# A nanobody against a Rieske domain-containing protein

A tryptophan on one of the target's strands was the most distinctive residue of this site, offering a broad aromatic surface next to loops with both acidic and basic side chains. The target was a Rieske domain-containing protein from Candidatus Marsarchaeota group 2, and the binder was a nanobody (VHH). Every structure and every verdict on binding here came from computational prediction, not from measurement.

Target sequence: MLTWVRLCSLRELEDGKPKGFNVRGRDLVALRVGSMVYVCDRWCTHEQGDMGMGWVEGTVITCPDHGSQFDLAKGGKNVLGPDGEPAGSVADLHVFDVRVEGAEVNVDI

Starting nanobody: EVQLVESGGGLVQTGDSLRLSCAASGSTLGIAAAAWFRQAPGKQRELVARVDKDGSTRYADFAKVRFTISRDTAKQTVYLQMSSLRPEDTAVYYCAVLIAGTSYWGQGTQVTVSS

Computed backbone of the complex, before any changes:
């Protein structure tokens, strides 16, 4: 049984600026890049760094703690591990399905 | 609006030191964190070091012994002191700052370390 949950208004998301949310007890981060909206888990898969405070370059978000990098456009794939370790050194960041309907951003949790 | 101007890169020899500088301007909001990243040819841009508003620092393992990040809040300037440089440190070094959750990036400064 799948239920789409409202995350936010589209106007709450500035391009390139990650924003944290808590929805149904789950901590999420949304990132708007151009016409696309990505939603992922807030906490880095390495040691739970806050991805909402991460560095953003395009669709790649870098964890503020140890520099693990995840490409949200590639399903959250770990493209660089902590402290420069190779890609795949930590688990991928979970990315959720997103629908933008009118001015509303919905996520499938 | 926000501008980052990097300086201090260049061509040096193995064992040399360099100090990179990054001057930030164009914002009335405080810098929450500042960092240096680097990108070698064919590689992902990787975090080298960061310094938070409270002065706390974090380093990648390859940088912990040889590099020091610092900031001068009054001048809105971020530094990276690099010592004992090696050819594998050859990269474009980028300054980055977080202001109100937004990442701002400098244009990069080339560091080339010859053997």
């Amino acid at each position: 049984m799948l239920t789409w949950v409202r995350l936010c208004s589209l106007r709450e998301l500035e391009d390139g600026k990650p924003k944290g949310f808590n929805v149904r007890g789950r901590d999420l981060v949304a990132l708007r890049v151009g016409s696309m909206v990505y939603v992922c888990d807030r906490w880095c898969t390495h040691e739970q760094g806050d991805m909402g405070m991460g560095w953003v370059e395009g669709t790649v978000i870098t964890c503020p703690d140890h520099g693990s990098q995840f490409d949200l456009a590639k399903g959250g794939k770990n493209v660089l591990g902590p402290d420069g370790e190779p890609a795949g050194s930590v688990a991928d960041l979970h990315v959720f399905d997103v629908r933008v309907e009118g001015a509303e951003v919905n996520v499938d949790i | 609006e926000v501008q980052l101007v990097e300086s201090g890169g260049g061509l040096v020899q193995t064992g040399d030191s360099l100090r990179l500088s990054c001057a930030a301007s164009g914002s009335t909001l405080g810098i929450a964190a500042a960092a240096w990243f680097r990108q070698a040819p064919g590689k992902q841009r990787e975090l080298v070091a960061r310094v938070d508003k409270d002065g706390s620092t974090r380093y990648a393992d390859f940088a912990k012994v040889r590099f020091t990040i610092s900031r001068d809040t009054a001048k809105q300037t971020v530094y990276l002191q690099m010592s004992s440089l090696r050819p594998e440190d050859t990269a474009v070094y980028y300054c980055a700052v977080l202001i109100a959750g937004t990442s701002y990036w400098g244009q990069g400064t080339q560091v080339t370390v010859s053997s």

Numbering runs sequentially along each chain and follows no antibody scheme. Each trial was built on the best design so far, called the parent, and compared with it.

In the starting model, the target's Trp55 was surrounded by the binder's Ala33 and Ala35 (CDR1), Phe37 and Trp105 (framework), and Ala96 and Leu98 (CDR3). Binder Arg45 formed a salt bridge with target Glu57, while CDR2's Arg50 and Arg58 reached the target loop from Pro64 to His66.

## CDR3 around the target's Trp55

Trial 1 was L98A, and the predicted annotation was strongly affinity-reducing. Leu98 had rested against the target's Trp55, whereas the alanine variant could not be placed on the target with confidence. A methyl group was probably too short to cover that part of the ring. The starting design remained the parent.

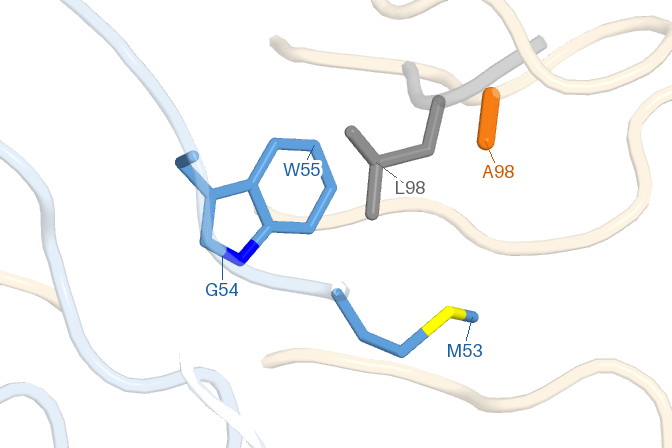
L98A overlaid on the parent's pose near target Met53, Gly54 and Trp55, with the old side chain gray, the new one orange and target residues blue. Only one of the repeated predictions is pictured each time, with dashes for its possible hydrogen bonds; the discussion ignores those that don't recur across predictions.

Trial 2 combined L98Q/G101S, and its predicted affinity came out ahead of the parent's. Gln98 kept the contact with Trp55 and added hydrogen bonds to the target backbone at Met53 and Gly54, which leucine's hydrocarbon side chain cannot make. Further along CDR3, Gly101 had only grazed target Lys17 and Pro18, while Ser101 lay against Lys17. Binder Arg50 also gained a salt bridge with target Asp65. This trial alone could not apportion the credit, and both mutations were carried forward.

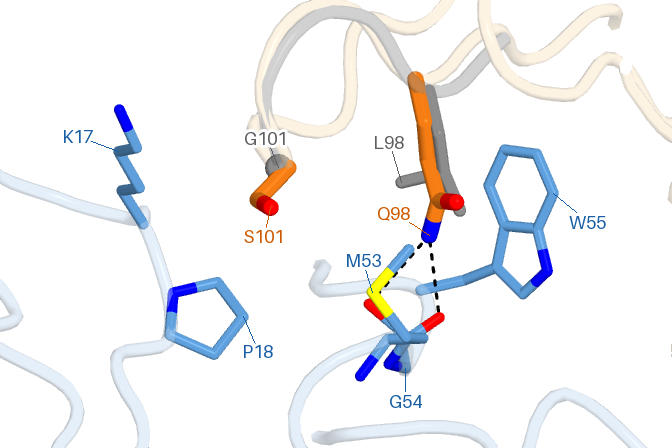
L98Q/G101S with target Lys17, Pro18, Met53, Gly54 and Trp55.

With A96H, in trial 3, modelled binding came out much weaker than for the parent. Ala96 had sat directly against the target's Trp55, and the histidine variant gave no reliable complex. The likely reading was that the tryptophan already filled this space and left no room for an imidazole ring. Alanine stayed.

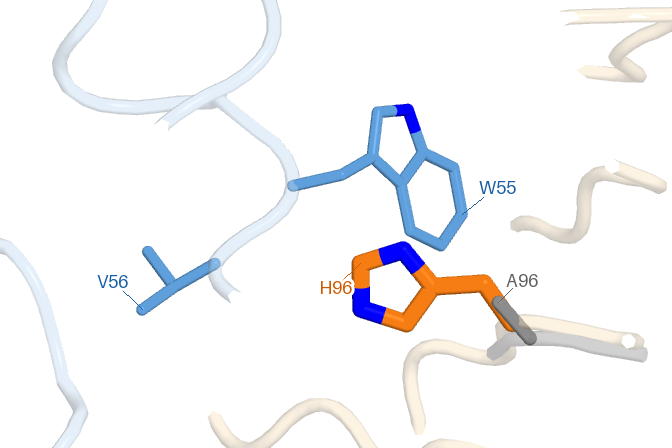
A96H overlaid on the parent's pose, beside target Trp55 and Val56.

In trial 4, Q98F was predicted to reduce affinity sharply. Gln98 had both touched Trp55 and bonded to the target backbone at Met53 and Gly54, but with phenylalanine no convincing pose emerged. Losing the amide could not be the whole explanation, since leucine had docked without one. The rigid, bulky ring probably fitted poorly where a slimmer chain had been accommodated, and Gln98 was kept.

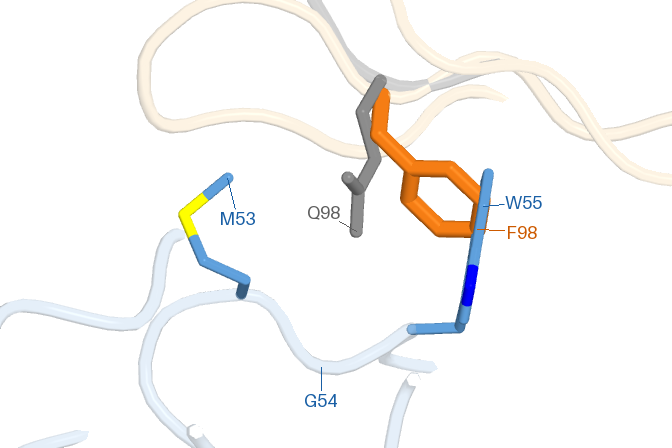
Q98F overlaid on the parent's pose, beside target Met53, Gly54 and Trp55.

## The CDR3 tip and CDR2

Trial 5, S101G, was annotated as affinity-enhancing in the prediction. Restoring glycine gave up serine's contact with target Lys17 and left only a light brush with Lys17 and Pro18. The contacts did not explain the gain, though the loop may have preferred a backbone shape that glycine adopts easily. This variant became the parent. It differed from the start only by L98Q, which showed that the glutamine had driven the predicted gain in trial 2.

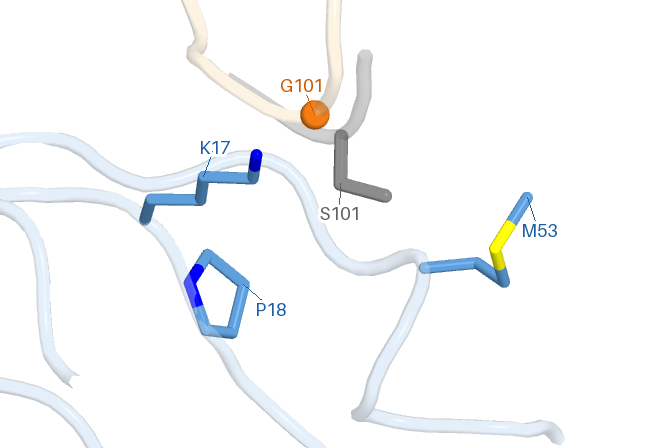
S101G with target Lys17, Pro18 and Met53.

In trial 6, the computed affinity of the S56N variant came out ahead of the parent's. Neither serine nor asparagine at this CDR2 position touched the target consistently, and elsewhere binder Arg50 stopped packing against target Pro64. Nothing in those contacts accounted for the improvement, so an effect on the shape of CDR2 was only a guess. Asn56 was carried forward.

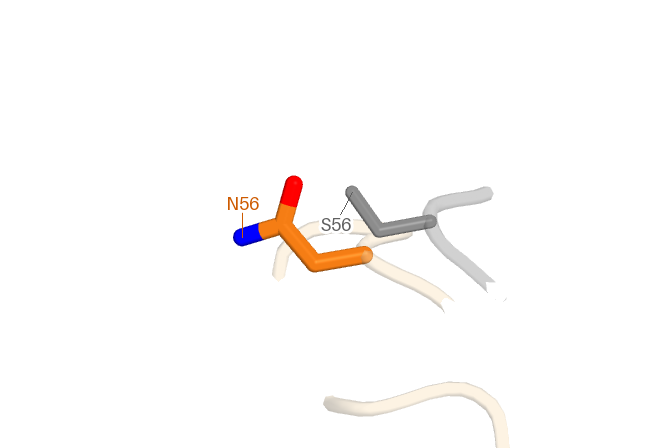
S56N, with no target residue close enough to be drawn.

With G101P, in trial 7, predicted binding was far weaker than for the parent. Gly101 had hardly met the target's Lys17 and Pro18, yet the proline variant had no dependable docked structure. Proline restricts the backbone and removes its amide hydrogen. Together with the milder penalty for serine, this suggested that the CDR3 tip needed glycine's conformational freedom, and glycine stayed.

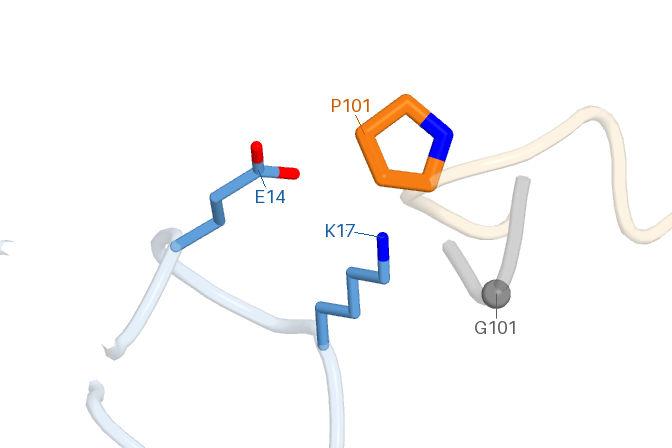
G101P overlaid on the parent's pose, near target Glu14 and Lys17.

## CDR1 and the contacts along the target's strand

The A33R/A35F pair in trial 8 was predicted to reduce affinity greatly. Both CDR1 alanines had lain against the target's Trp55, and the double mutant could not be docked confidently. Two large side chains probably crowded the hollow that received the ring, although neither was tested alone and either could have been responsible. Both alanines were retained.

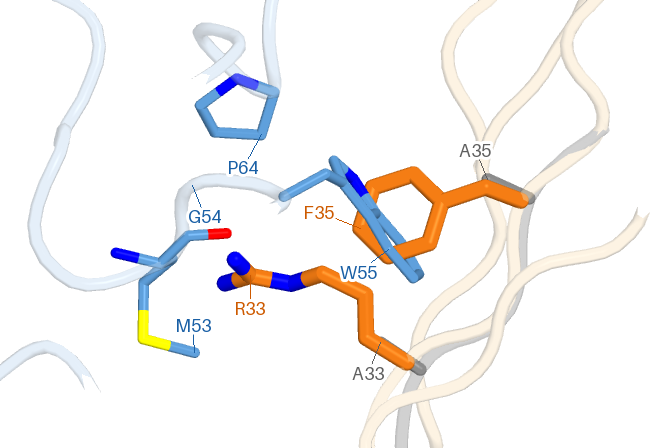
A33R/A35F overlaid on the parent's pose, with target Met53, Gly54, Trp55 and Pro64.

For S103T in trial 9, the computed annotation was affinity-neutral. Ser103 in CDR3 had packed against target Val56 and hydrogen-bonded to its backbone. Threonine, which also carries a hydroxyl, did the same, while binder Trp105 lost its contact with Trp55. The extra methyl group brought no apparent benefit, so the parent kept serine.

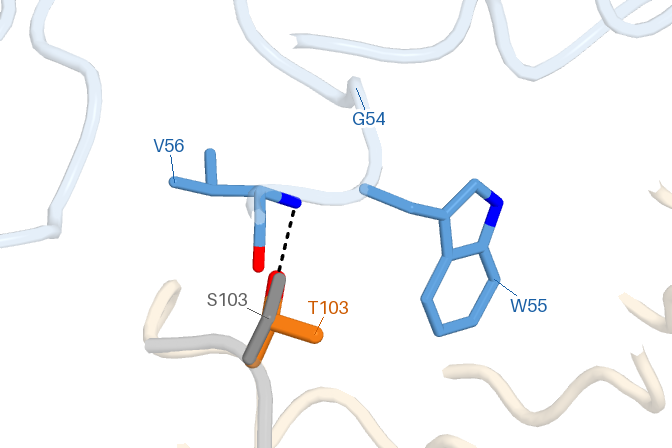
S103T with target Gly54, Trp55 and Val56.

Trial 10 paired A100V/S103G, and the variant's predicted affinity fell far behind the parent's. In the parent, the backbone of Ala100 had bonded to target Lys17, and Ser103 had bonded to the backbone of Val56. The variant yielded no trustworthy pose. Removing the serine hydroxyl was a plausible cause, but a branched valine could also have disturbed the loop. Neither mutation was kept.

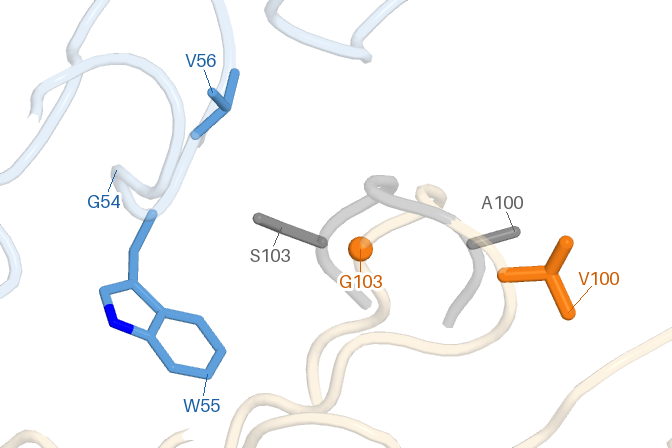
A100V/S103G overlaid on the parent's pose, with target Gly54, Trp55 and Val56.

## The edges of the site and the Trp55 strand

With T102I, in trial 11, modelled binding came out stronger than for the parent. Thr102 in CDR3 had made only glancing contact with target Lys17, whereas isoleucine settled against both Glu14 and Lys17. Those residues are charged at their tips but have hydrocarbon stems, which a larger nonpolar side chain could plausibly cover. Binder Arg58 lost its hydrogen bond to target His66, but the variant still became the parent.

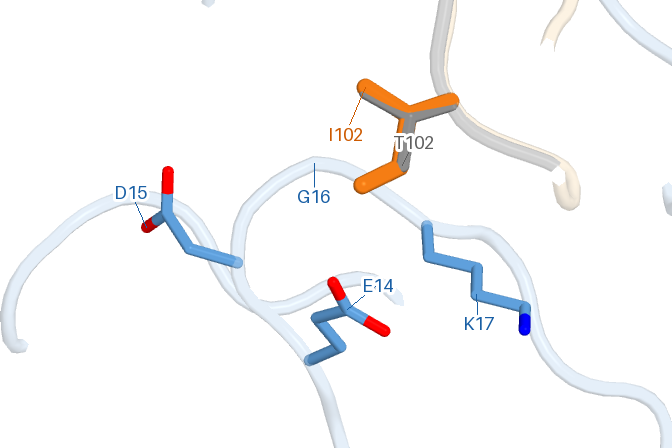
T102I with target Glu14, Asp15, Gly16 and Lys17.

In trial 12, Y59F was predicted to be neutral for affinity. Tyrosine and phenylalanine at this CDR2 position both just skimmed target Asp83, so the phenolic hydroxyl appeared to contribute little. Tyr59 stayed.

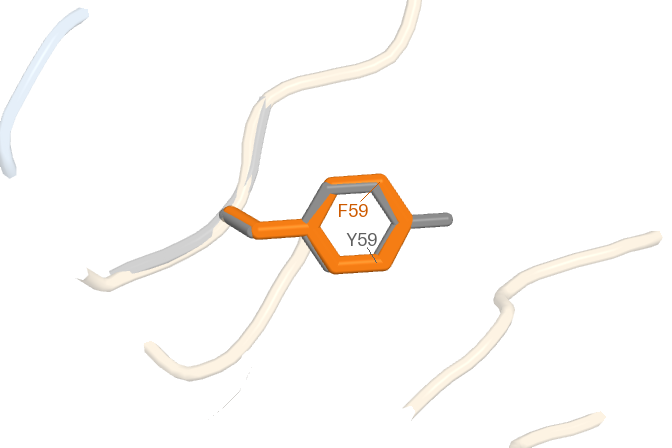
Y59F, with no target residue near enough to appear.

Trial 13 tested S103T again, now alongside Ile102, and the predicted annotation was affinity-neutral. Threonine once more preserved serine's packing and hydrogen bond at target Val56. Binder Trp105 again lost contact with Trp55, while Arg58 regained its bond to target His66. Either hydroxyl-bearing residue seemed adequate, and serine remained.

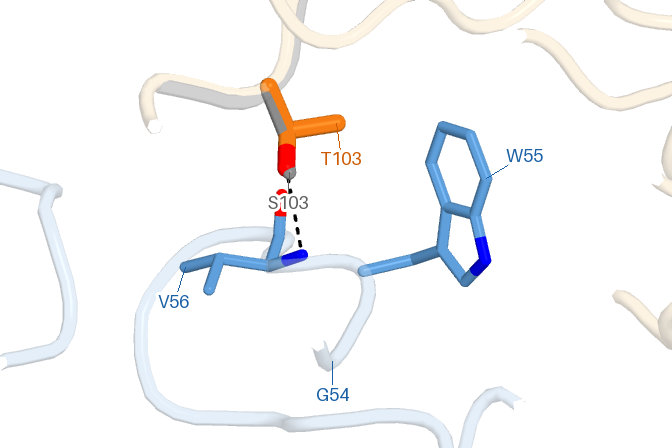
S103T in the Ile102 parent, with target Gly54, Trp55 and Val56.

In trial 14, the modelled affinity of the R58Q variant came out far behind the parent's. Both arginine and glutamine at this CDR2 position leaned on target Asp65, so the direct contacts did not explain the drop. Charge was a reasonable suspect, because arginine could complement the acidic Asp65 even without a steady salt bridge. Arg58 was retained.

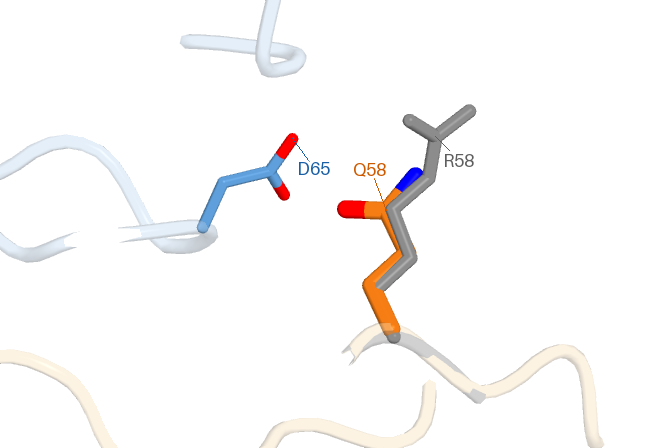
R58Q beside target Asp65, with the parent overlaid on the variant's pose.

With A100E, in trial 15, predicted binding was about equal to the parent's. The hydrogen bond to target Lys17 came from the binder's backbone and survived the swap, and Arg58 recovered its bond to target His66. The glutamate formed no salt bridge with Lys17, so merely placing an opposite charge nearby appeared to achieve little. Ala100 stayed.

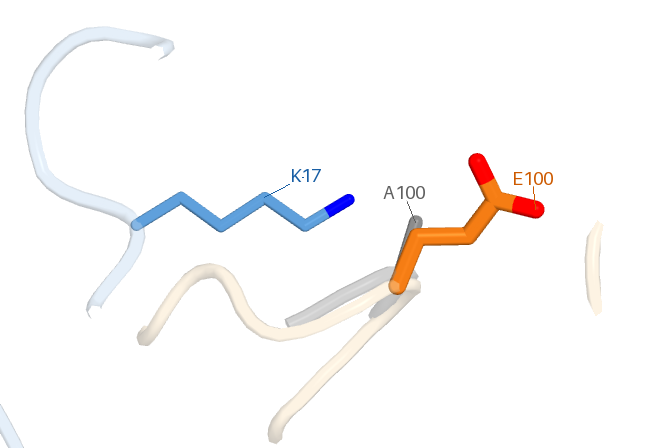
A100E beside target Lys17.

In trial 16, A96I was predicted to reduce affinity heavily. A complex was still modelled, but Ile96 made no stable target contact where alanine had touched Trp55. Binder Ala33 also lost Trp55, Phe37 lost target Thr62, and Arg45 lost its backbone hydrogen bond to target Gln69. Meanwhile, Arg50 came to rest on Trp55 and Arg58 on His66. This rearrangement suggested that the added bulk had pushed the binder out of register, consistent with the histidine result. Alanine was kept.

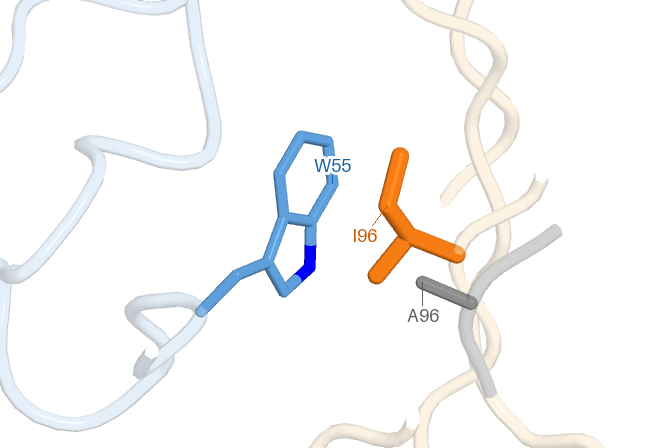
A96I beside target Trp55.

Trial 17, S103A, was annotated as strongly affinity-reducing in the prediction. Ser103 had packed on target Val56 and bonded to its backbone, and the alanine variant found no credible pose. Since alanine lacks only serine's hydroxyl and threonine had been tolerated, that group appeared essential. Its loss could also have explained trial 10, though A100V was never isolated. Serine stayed.

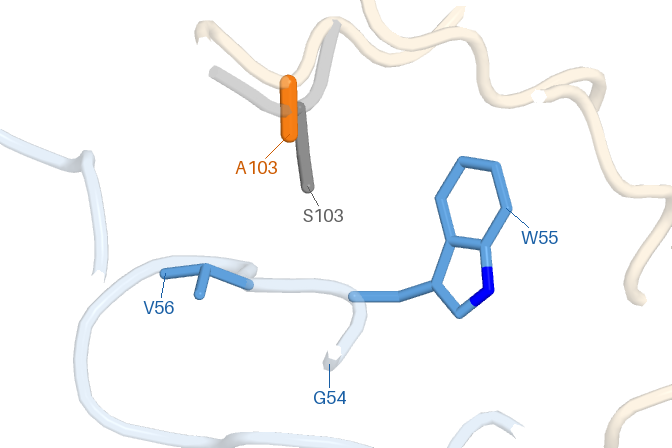
S103A overlaid on the parent's pose, with target Gly54, Trp55 and Val56.

## What this target wanted from a binder

The best design overall came from trial 11 and carried S56N/L98Q/T102I. It had a confidently modelled interface and was predicted to bind far better than the start.

Final nanobody: EVQLVESGGGLVQTGDSLRLSCAASGSTLGIAAAAWFRQAPGKQRELVARVDKDGNTRYADFAKVRFTISRDTAKQTVYLQMSSLRPEDTAVYYCAVQIAGISYWGQGTQVTVSS

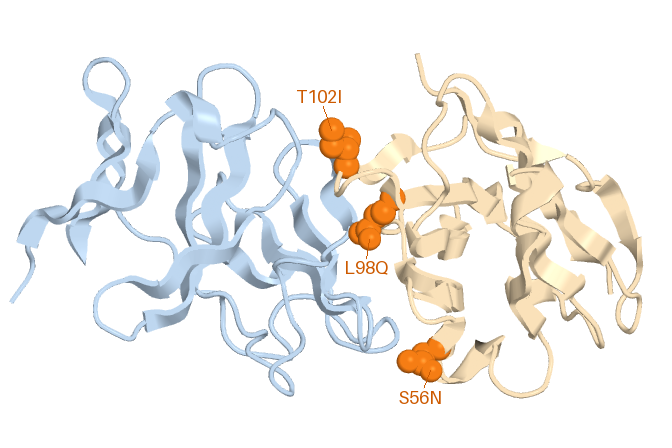
The final complex, with the target pale blue, the binder pale orange and the side chains that differ from the start as orange spheres.

The predictions favored a close-fitting hollow for the target's Trp55. That meant alanine at binder position 96 and, on the evidence of a double mutant, small residues at 33 and 35. Phe37 and Trp105 completed the lining, though neither was varied. Position 98 did best as glutamine, which could touch the ring and also bond to the backbone of Met53 and Gly54.

The rest of CDR3 favored a hydroxyl at 103 for the target's Val56 backbone, glycine at 101, and nonpolar isoleucine at 102 against Glu14 and Lys17. In CDR2, the models preferred arginine at 58 beside target Asp65 and, for unclear reasons, asparagine at 56. The salt bridges from binder Arg45 to Glu57 and from Arg50 to Asp65 were present in the final model but untested, while positions 59 and 100 tolerated phenylalanine and glutamate respectively.

The predictions argued against adding bulk around Trp55, placing alanine or phenylalanine at 98, stiffening the CDR3 tip with proline, removing the charge at 58, or losing the hydroxyl at 103.